Biochemist: The target is the Bacillales protein annotated as DNA mismatch repair protein MutT.

Target sequence: MEEWRGAAGVCINEKSELLMVLQGAPDERRTWSVPSGGKELNETFEDCCMREIEEETGYKTEIIKKMKVKKRKYEEYNISAEVHYFLVKIIGGTRSIQDPDQLIHGIAWKNVQEIKELELSFPEDREFLIECIMK

Starting minibinder: MTKDQRLLKSLVKMLEDHFPDISDEQFKIGKSFVKQGESITEEELKELLRVLSKYFKLIFFIR

This is the structural model for those sequences.
Amino acid sequence: MEEWRGAAGVCINEKSELLMVLQGAPDERRTWSVPSGGKELNETFEDCCMREIEEETGYKTEIIKKMKVKKRKYEEYNISAEVHYFLVKIIGGTRSIQDPDQLIHGIAWKNVQEIKELELSFPEDREFLIECIMK
Amino acid sequence: MTKDQRLLKSLVKMLEDHFPDISDEQFKIGKSFVKQGESITEEELKELLRVLSKYFKLIFFIR
Repeated sequence: MEEWRGAAGVCINEKSELLMVLQGAPDERRTWSVPSGGKELNETFEDCCMREIEEETGYKTEIIKKMKVKKRKYEEYNISAEVHYFLVKIIGGTRSIQDPDQLIHGIAWKNVQEIKELELSFPEDREFLIECIMK
Repeated sequence: MTKDQRLLKSLVKMLEDHFPDISDEQFKIGKSFVKQGESITEEELKELLRVLSKYFKLIFFIR
């Protein structure tokens, strides 16, 4: 089974809002997610997380701690996906979409009530993300 | 085939099923490698995996 590996960042501000991006292909439905992406060769999962946040939001971050590992199998395609989630804090940068592939269309801070109703790219994360904010 | 080439083949198949109308040049190159056996450099493979991974994360994981 072929392995796809990635990382995602959980960033919560002082107003208990989660940093999220609106993503989608040009002619496809757009959905909300925490900043995330695929790991490149010769980088750690932590490096991947920080790089993807900067690419998608412009913010520079540092890792606080590892939150969880999500694994999914796509048997039809012989793919196993493994995504590492990290709690992060902003240490610099400015809000900017630096996505050369034009798949990121918005950046926003979302509160718990909004997350309950948002169309998420990964709906299975909804409860986890709400828990992260309310801890 | 190398591990990365096998992953590319799997990603191309998945993306063809979920994003059949993608006109991205890297996706066309990926299809040519998989379907026509065209050679691929290390640099091309790295870029294809990067681009196709961006599309892969857009697919819902729930089902």

All structures and outcomes here are computed predictions, untested by experiment. What does S10D/F61I do to the binder?

Structural biologist: It is predicted to be very harmful. Binder S10, in helix 1, hydrogen-bonds to the backbone of target Y77, and loop residue F61 rests on target Y74. The variant cannot be placed reliably, so neither edit can be singled out.

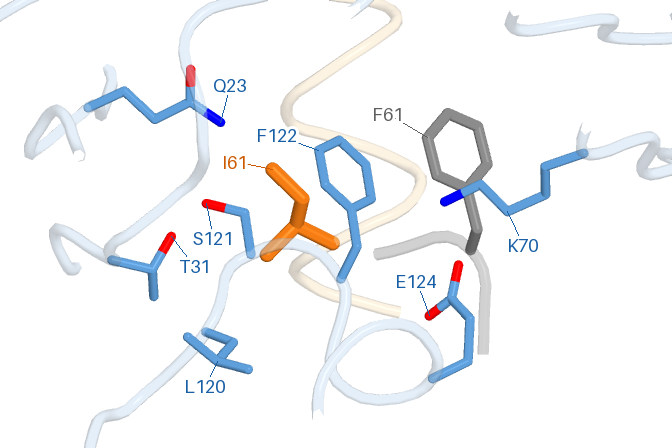
F61I overlaid on the earlier pose near target K70 and F122, with the old side chain gray, the new one orange and target residues blue. In every panel, a dashed line is a polar contact in that particular model; the text counts only contacts that most of the models share.

Biochemist: What about D4I/M14L/Y55F?

Structural biologist: The modelled interface deteriorates sharply. Binder D4 only grazes the target, but M14 lies against target Y74 and Y77, and Y55, in helix 3, against target A25 and L103. With no dependable pose for the variant, the cause stays open.

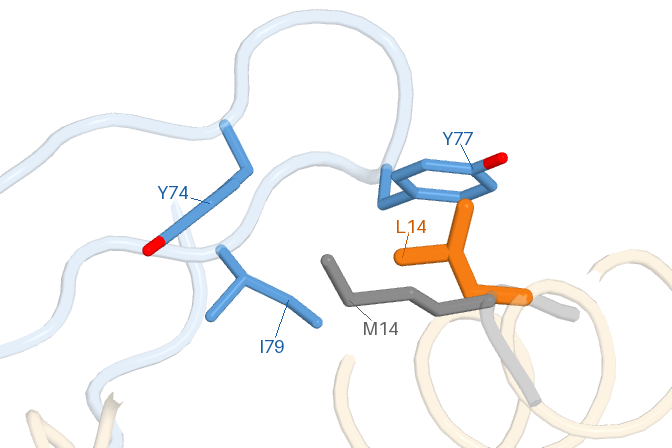
M14L overlaid on the earlier pose, beside target Y74, Y77 and I79.

Biochemist: And K3R/R50A?

Structural biologist: That is a poorer predicted binder. Either residue at position 3 just brushes target E2, while alanine removes binder R50's salt bridge to target D101. Losing that charge pair is the likelier cause.

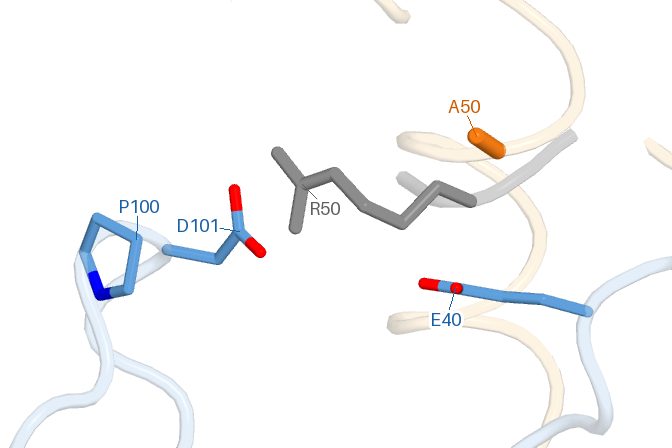
R50A with target E40, P100 and D101.

Biochemist: How does L7M/S10E fare?

Structural biologist: It is predicted to weaken binding. In helix 1, methionine keeps leucine's contacts with target E2 and E3 and also reaches W4, but glutamate loses serine's hydrogen bond to target Y77. A longer, acidic side chain may fit badly there.

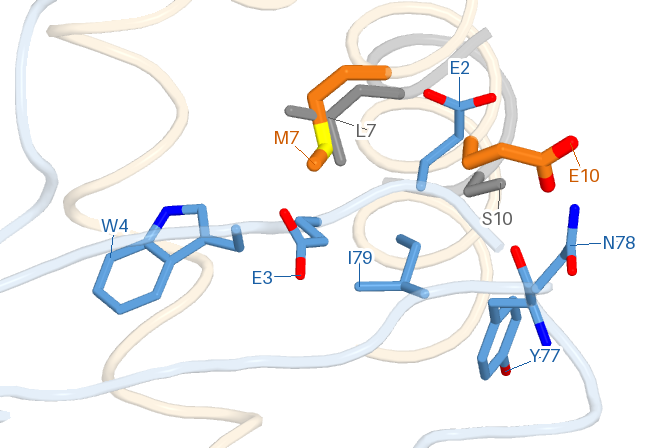
L7M/S10E with target E2, W4, Y77 and I79.

Biochemist: What happens with L58Y/I59D?

Structural biologist: The pair is predicted to be severely damaging, and the pose becomes uncertain. Binder L58 nestles against target Q23, G24, A25 and L103, whereas I59 has no consistent partner. Tyrosine may be too bulky, or aspartate may unsettle helix 3.

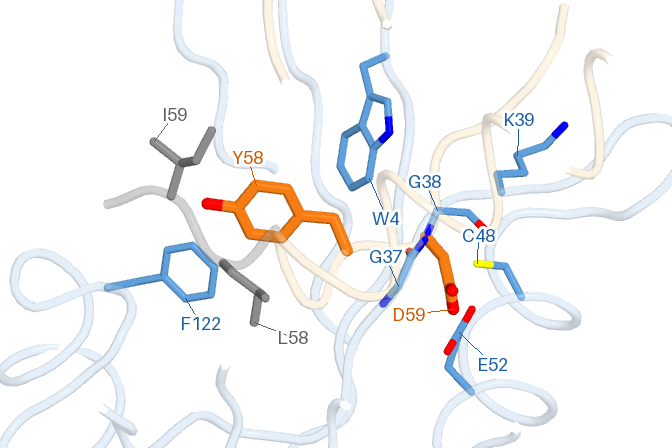
L58Y/I59D overlaid on the earlier pose, near target W4, E52 and F122.

Biochemist: And R6H/F56E/F60Y?

Structural biologist: A far poorer predicted binder, with no trustworthy placement. Binder R6 pairs with target E2, F60 touches target T31 and S121, and F56 sits among target W4, Y74, I79 and A81. Burying a charge in that hydrophobic patch is plausibly costly, though all three edits could contribute.

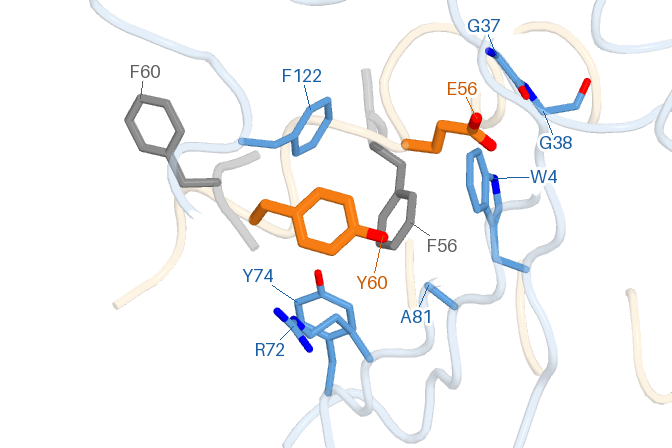
F56E/F60Y overlaid on the earlier pose, near target W4, Y74 and F122.

Biochemist: What does R6F/K57Q do?

Structural biologist: It is predicted to weaken binding greatly. Binder K57 hydrogen-bonds to target Q23 and the S36 backbone and forms a salt bridge with target E56. The new contacts are unresolved, but each edit removes a positive charge that faces an acidic partner.

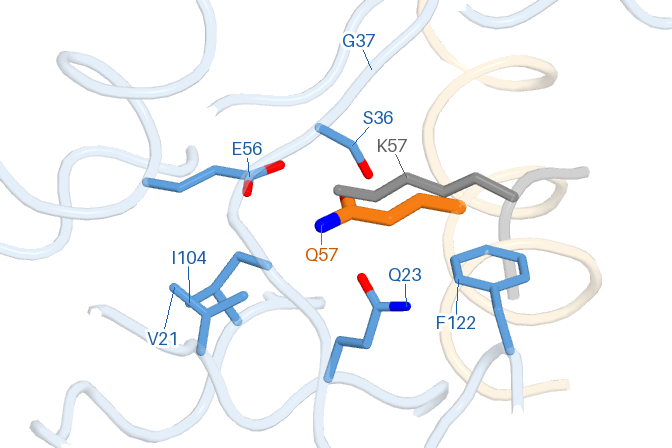
K57Q overlaid on the earlier pose, near target Q23, S36 and E56.

Biochemist: How about R50F/L58A?

Structural biologist: It is predicted to be harmful. Phenylalanine cannot replace the salt bridge to target D101, and alanine offers less surface to target A25 and L103. That is chemical inference, since the variant's position is unclear.

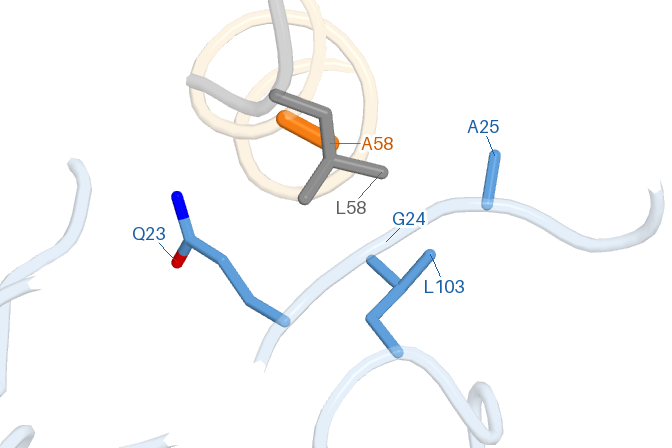
L58A with target Q23, G24, A25 and L103.

Biochemist: And R6T/H18R/F56E?

Structural biologist: The modelled interface deteriorates badly, leaving no reliable pose. The edits remove the charge facing target E2, replace the histidine on target Y77 and again put glutamate at a hydrophobic site. Suspicion of F56E grows, although it never appears alone.

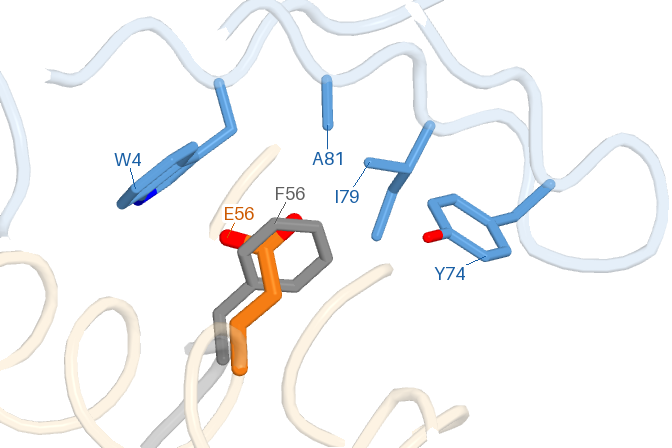
F56E with target W4, Y74, I79 and A81.

Biochemist: What comes of Y55E/K57Y/L58S?

Structural biologist: A much poorer predicted binder, whose placement is doubtful. Binder Y55 and L58 both cover target A25 and L103, so helix 3 probably gives up nonpolar packing along with K57's charge pairing.

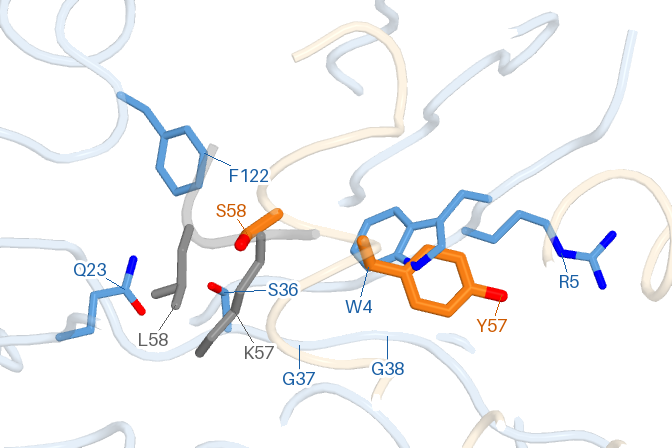
K57Y/L58S overlaid on the earlier pose, near target W4, Q23 and S36.

Biochemist: And F19L/V51A/K54M?

Structural biologist: That is predicted to be highly damaging. Binder F19, in a loop, leans on target A25 and E28, V51 skims target D101, and K54 forms salt bridges with target E52 and E55. Lost bulk or lost charge could matter, but no credible pose separates them.

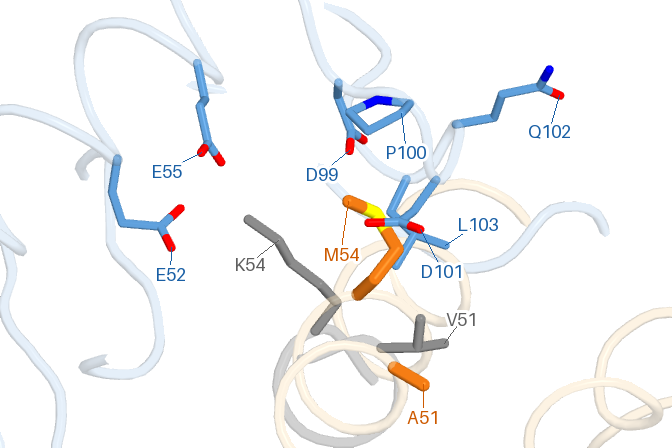
V51A/K54M overlaid on the earlier pose, near target E52, E55 and D101.

Biochemist: What about H18Y/I62S?

Structural biologist: The modelled interface improves, and this replaces the starting sequence as the working design. Tyrosine rests on target Y77 as histidine does, serine drops a faint contact with target P123, and binder M14 now also reaches target I79. The larger ring may seat helix 1 better, or serine may suit the loop.

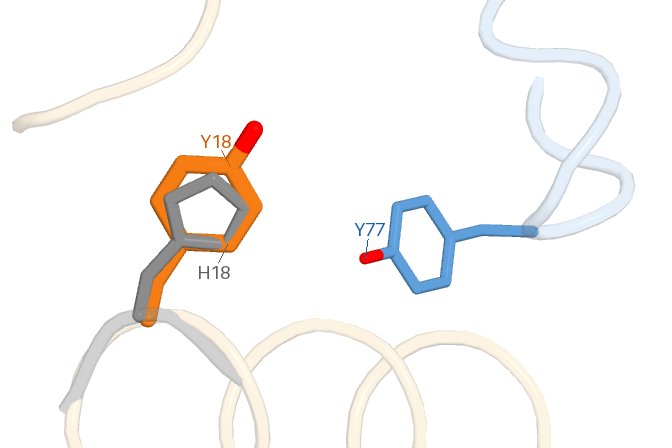
H18Y with target Y77.

Biochemist: How does M14Y/F56W fare on that design?

Structural biologist: It is predicted to weaken binding drastically, with no clear pose. Binder M14 and F56 both press on target Y74 and I79, so enlarging them together may overcrowd a shared surface.

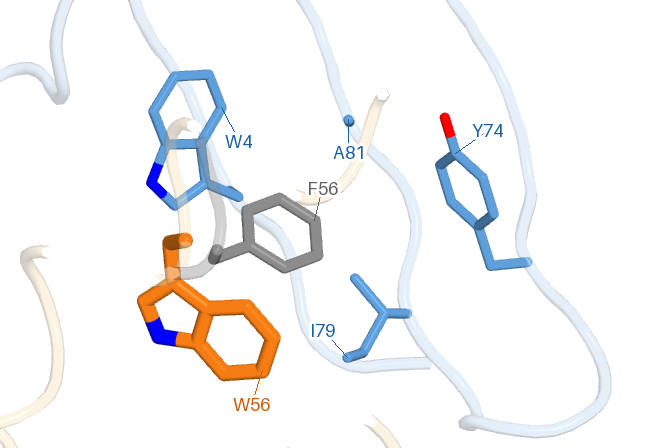
F56W with target W4, Y74, I79 and A81.

Biochemist: And K13I/M14F?

Structural biologist: It is predicted to be harmless but no gain, so it is not kept. Isoleucine meets target Y77 more fully than lysine does. Phenylalanine keeps target Y74 and Y77 but loses I79, and binder F56 slips off target Y74. Gains and losses may cancel.

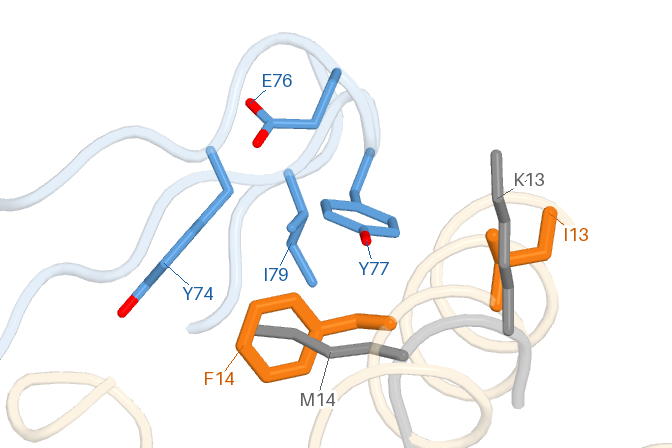
K13I/M14F with target Y74, E76, Y77 and I79.

Biochemist: What does R50K/F60I do?

Structural biologist: It is predicted to strengthen binding, and both edits join the working design. Position 50 trades its salt bridge with target D101 for one with E40, while binder K54 shifts toward target D99 and D101. Binder F60 by now touches only target Y74, whereas isoleucine also meets target W4 and F122. Either the rearranged charges or the broader packing could be responsible.

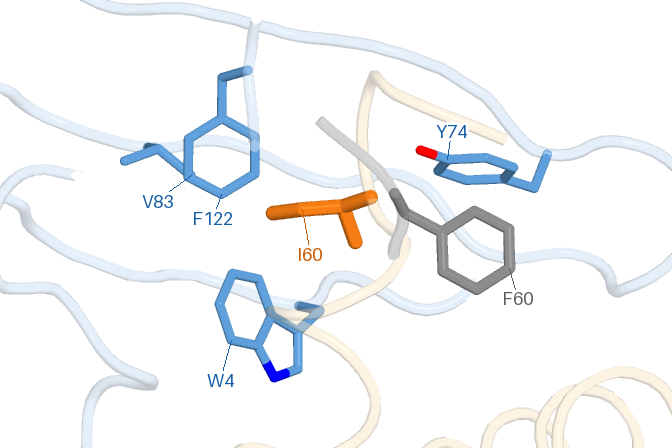
F60I with target W4, Y74, V83 and F122.

Biochemist: How about L11Y/V51Y?

Structural biologist: The modelled interface deteriorates. Binder Y11 keeps target W4 and adds I79, and Y51 settles against target D101, but binder S53 and K50 stop packing against target W4 and E40, respectively. The larger rings may displace their neighbours.

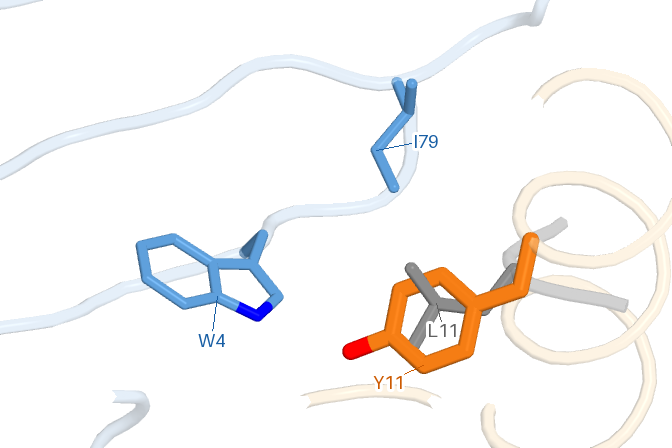
L11Y with target W4 and I79.

Biochemist: And D4Q/M14L/E42D?

Structural biologist: This is predicted to be advantageous, and all three carry forward. Leucine touches target Y74, Y77 and I79 just as methionine does, and binder Q4 and D42 have no lasting target contact. Binder S62 gains a hydrogen bond to the target S121 backbone, while Y18 leaves target Y77 and F56 leaves target I79. These contacts don't clearly explain the gain. M14L also appears in the damaging second round, so its companions or background seem to matter.

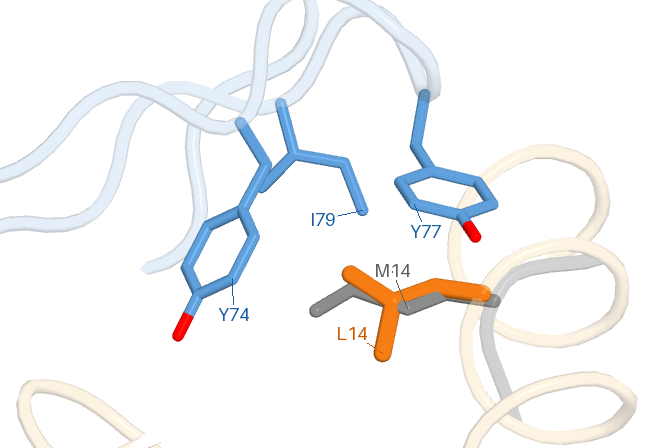
M14L with target Y74, Y77 and I79.

Biochemist: What happens with S10A/E25P?

Structural biologist: It is predicted to be tolerated, without benefit, so the working design stays. Alanine loses the hydrogen bond to target Y77 but keeps target I79 and adds E2. Position 25, in helix 2, stays off the interface. Small size may matter more at position 10 than the hydroxyl does.

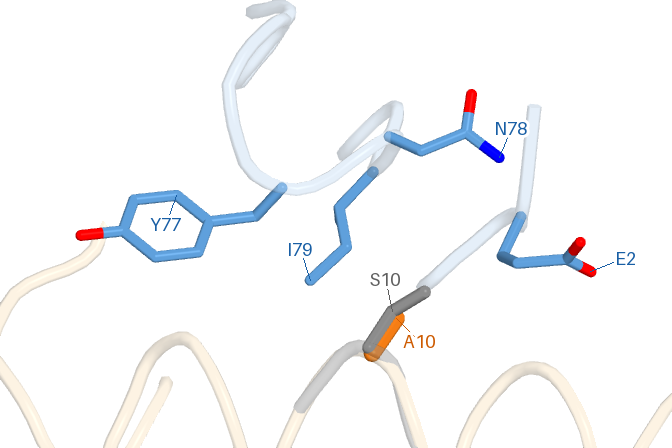
S10A with target E2, Y77, N78 and I79.

Biochemist: And S10A/I59F?

Structural biologist: That is a poorer predicted binder. Alanine again keeps target I79. Phenylalanine lies on target Y74, which isoleucine only grazes, and binder L14 loses its own contact with that ring. Given the previous round, I59F is the likelier cause, perhaps through competition for the same surface.

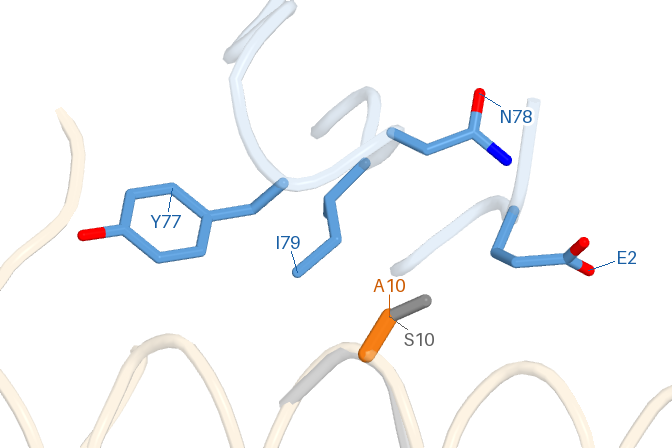
S10A beside target E2, Y77, N78 and I79.

Biochemist: Which design is best overall?

Structural biologist: The working design from round seventeen, carrying D4Q/M14L/H18Y/E42D/R50K/F60I/I62S. It is a far better predicted binder than the start, with a confidently modelled interface.

Its sequence: MTKQQRLLKSLVKLLEDYFPDISDEQFKIGKSFVKQGESITDEELKELLKVLSKYFKLIIFSR

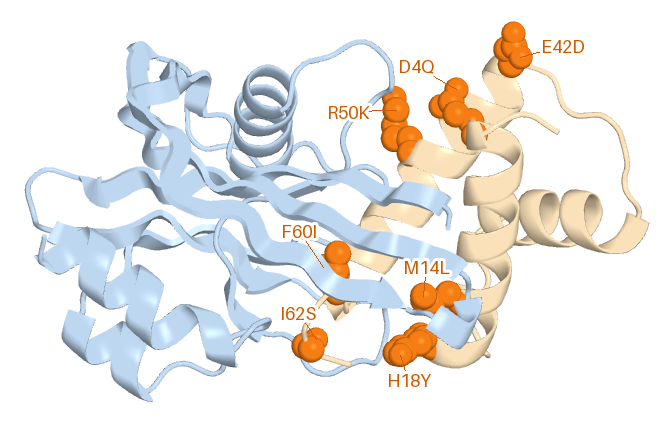
The final complex, with the target pale blue, the binder pale orange and side chains that differ from the start as orange spheres.

Biochemist: So what does this target want from a binder?

Structural biologist: The predictions favor closely fitted hydrophobic side chains on the surface formed by target W4, Y74, Y77, I79, A81 and F122. The binder supplies leucines at 11 and 14, phenylalanine at 56 and isoleucine at 60, with a small residue at 10. Binder Y55 and L58 cover a second patch at target A25 and L103, and F61 lies along target K70 to R72.

They also favor positive charges facing the target's acids: binder R6 with target E2, K54 with target D99 and D101, and K57 with target E56. A basic residue at 50 seems preferable too, although its salt bridge is absent from the final model.

They disfavor acidic residues at binder positions 10 and 56, removing those positive charges, replacing L58 with something much smaller or larger, and adding bigger rings at 11, 56 or 59. Because every round combines edits, each of these preferences remains an inference.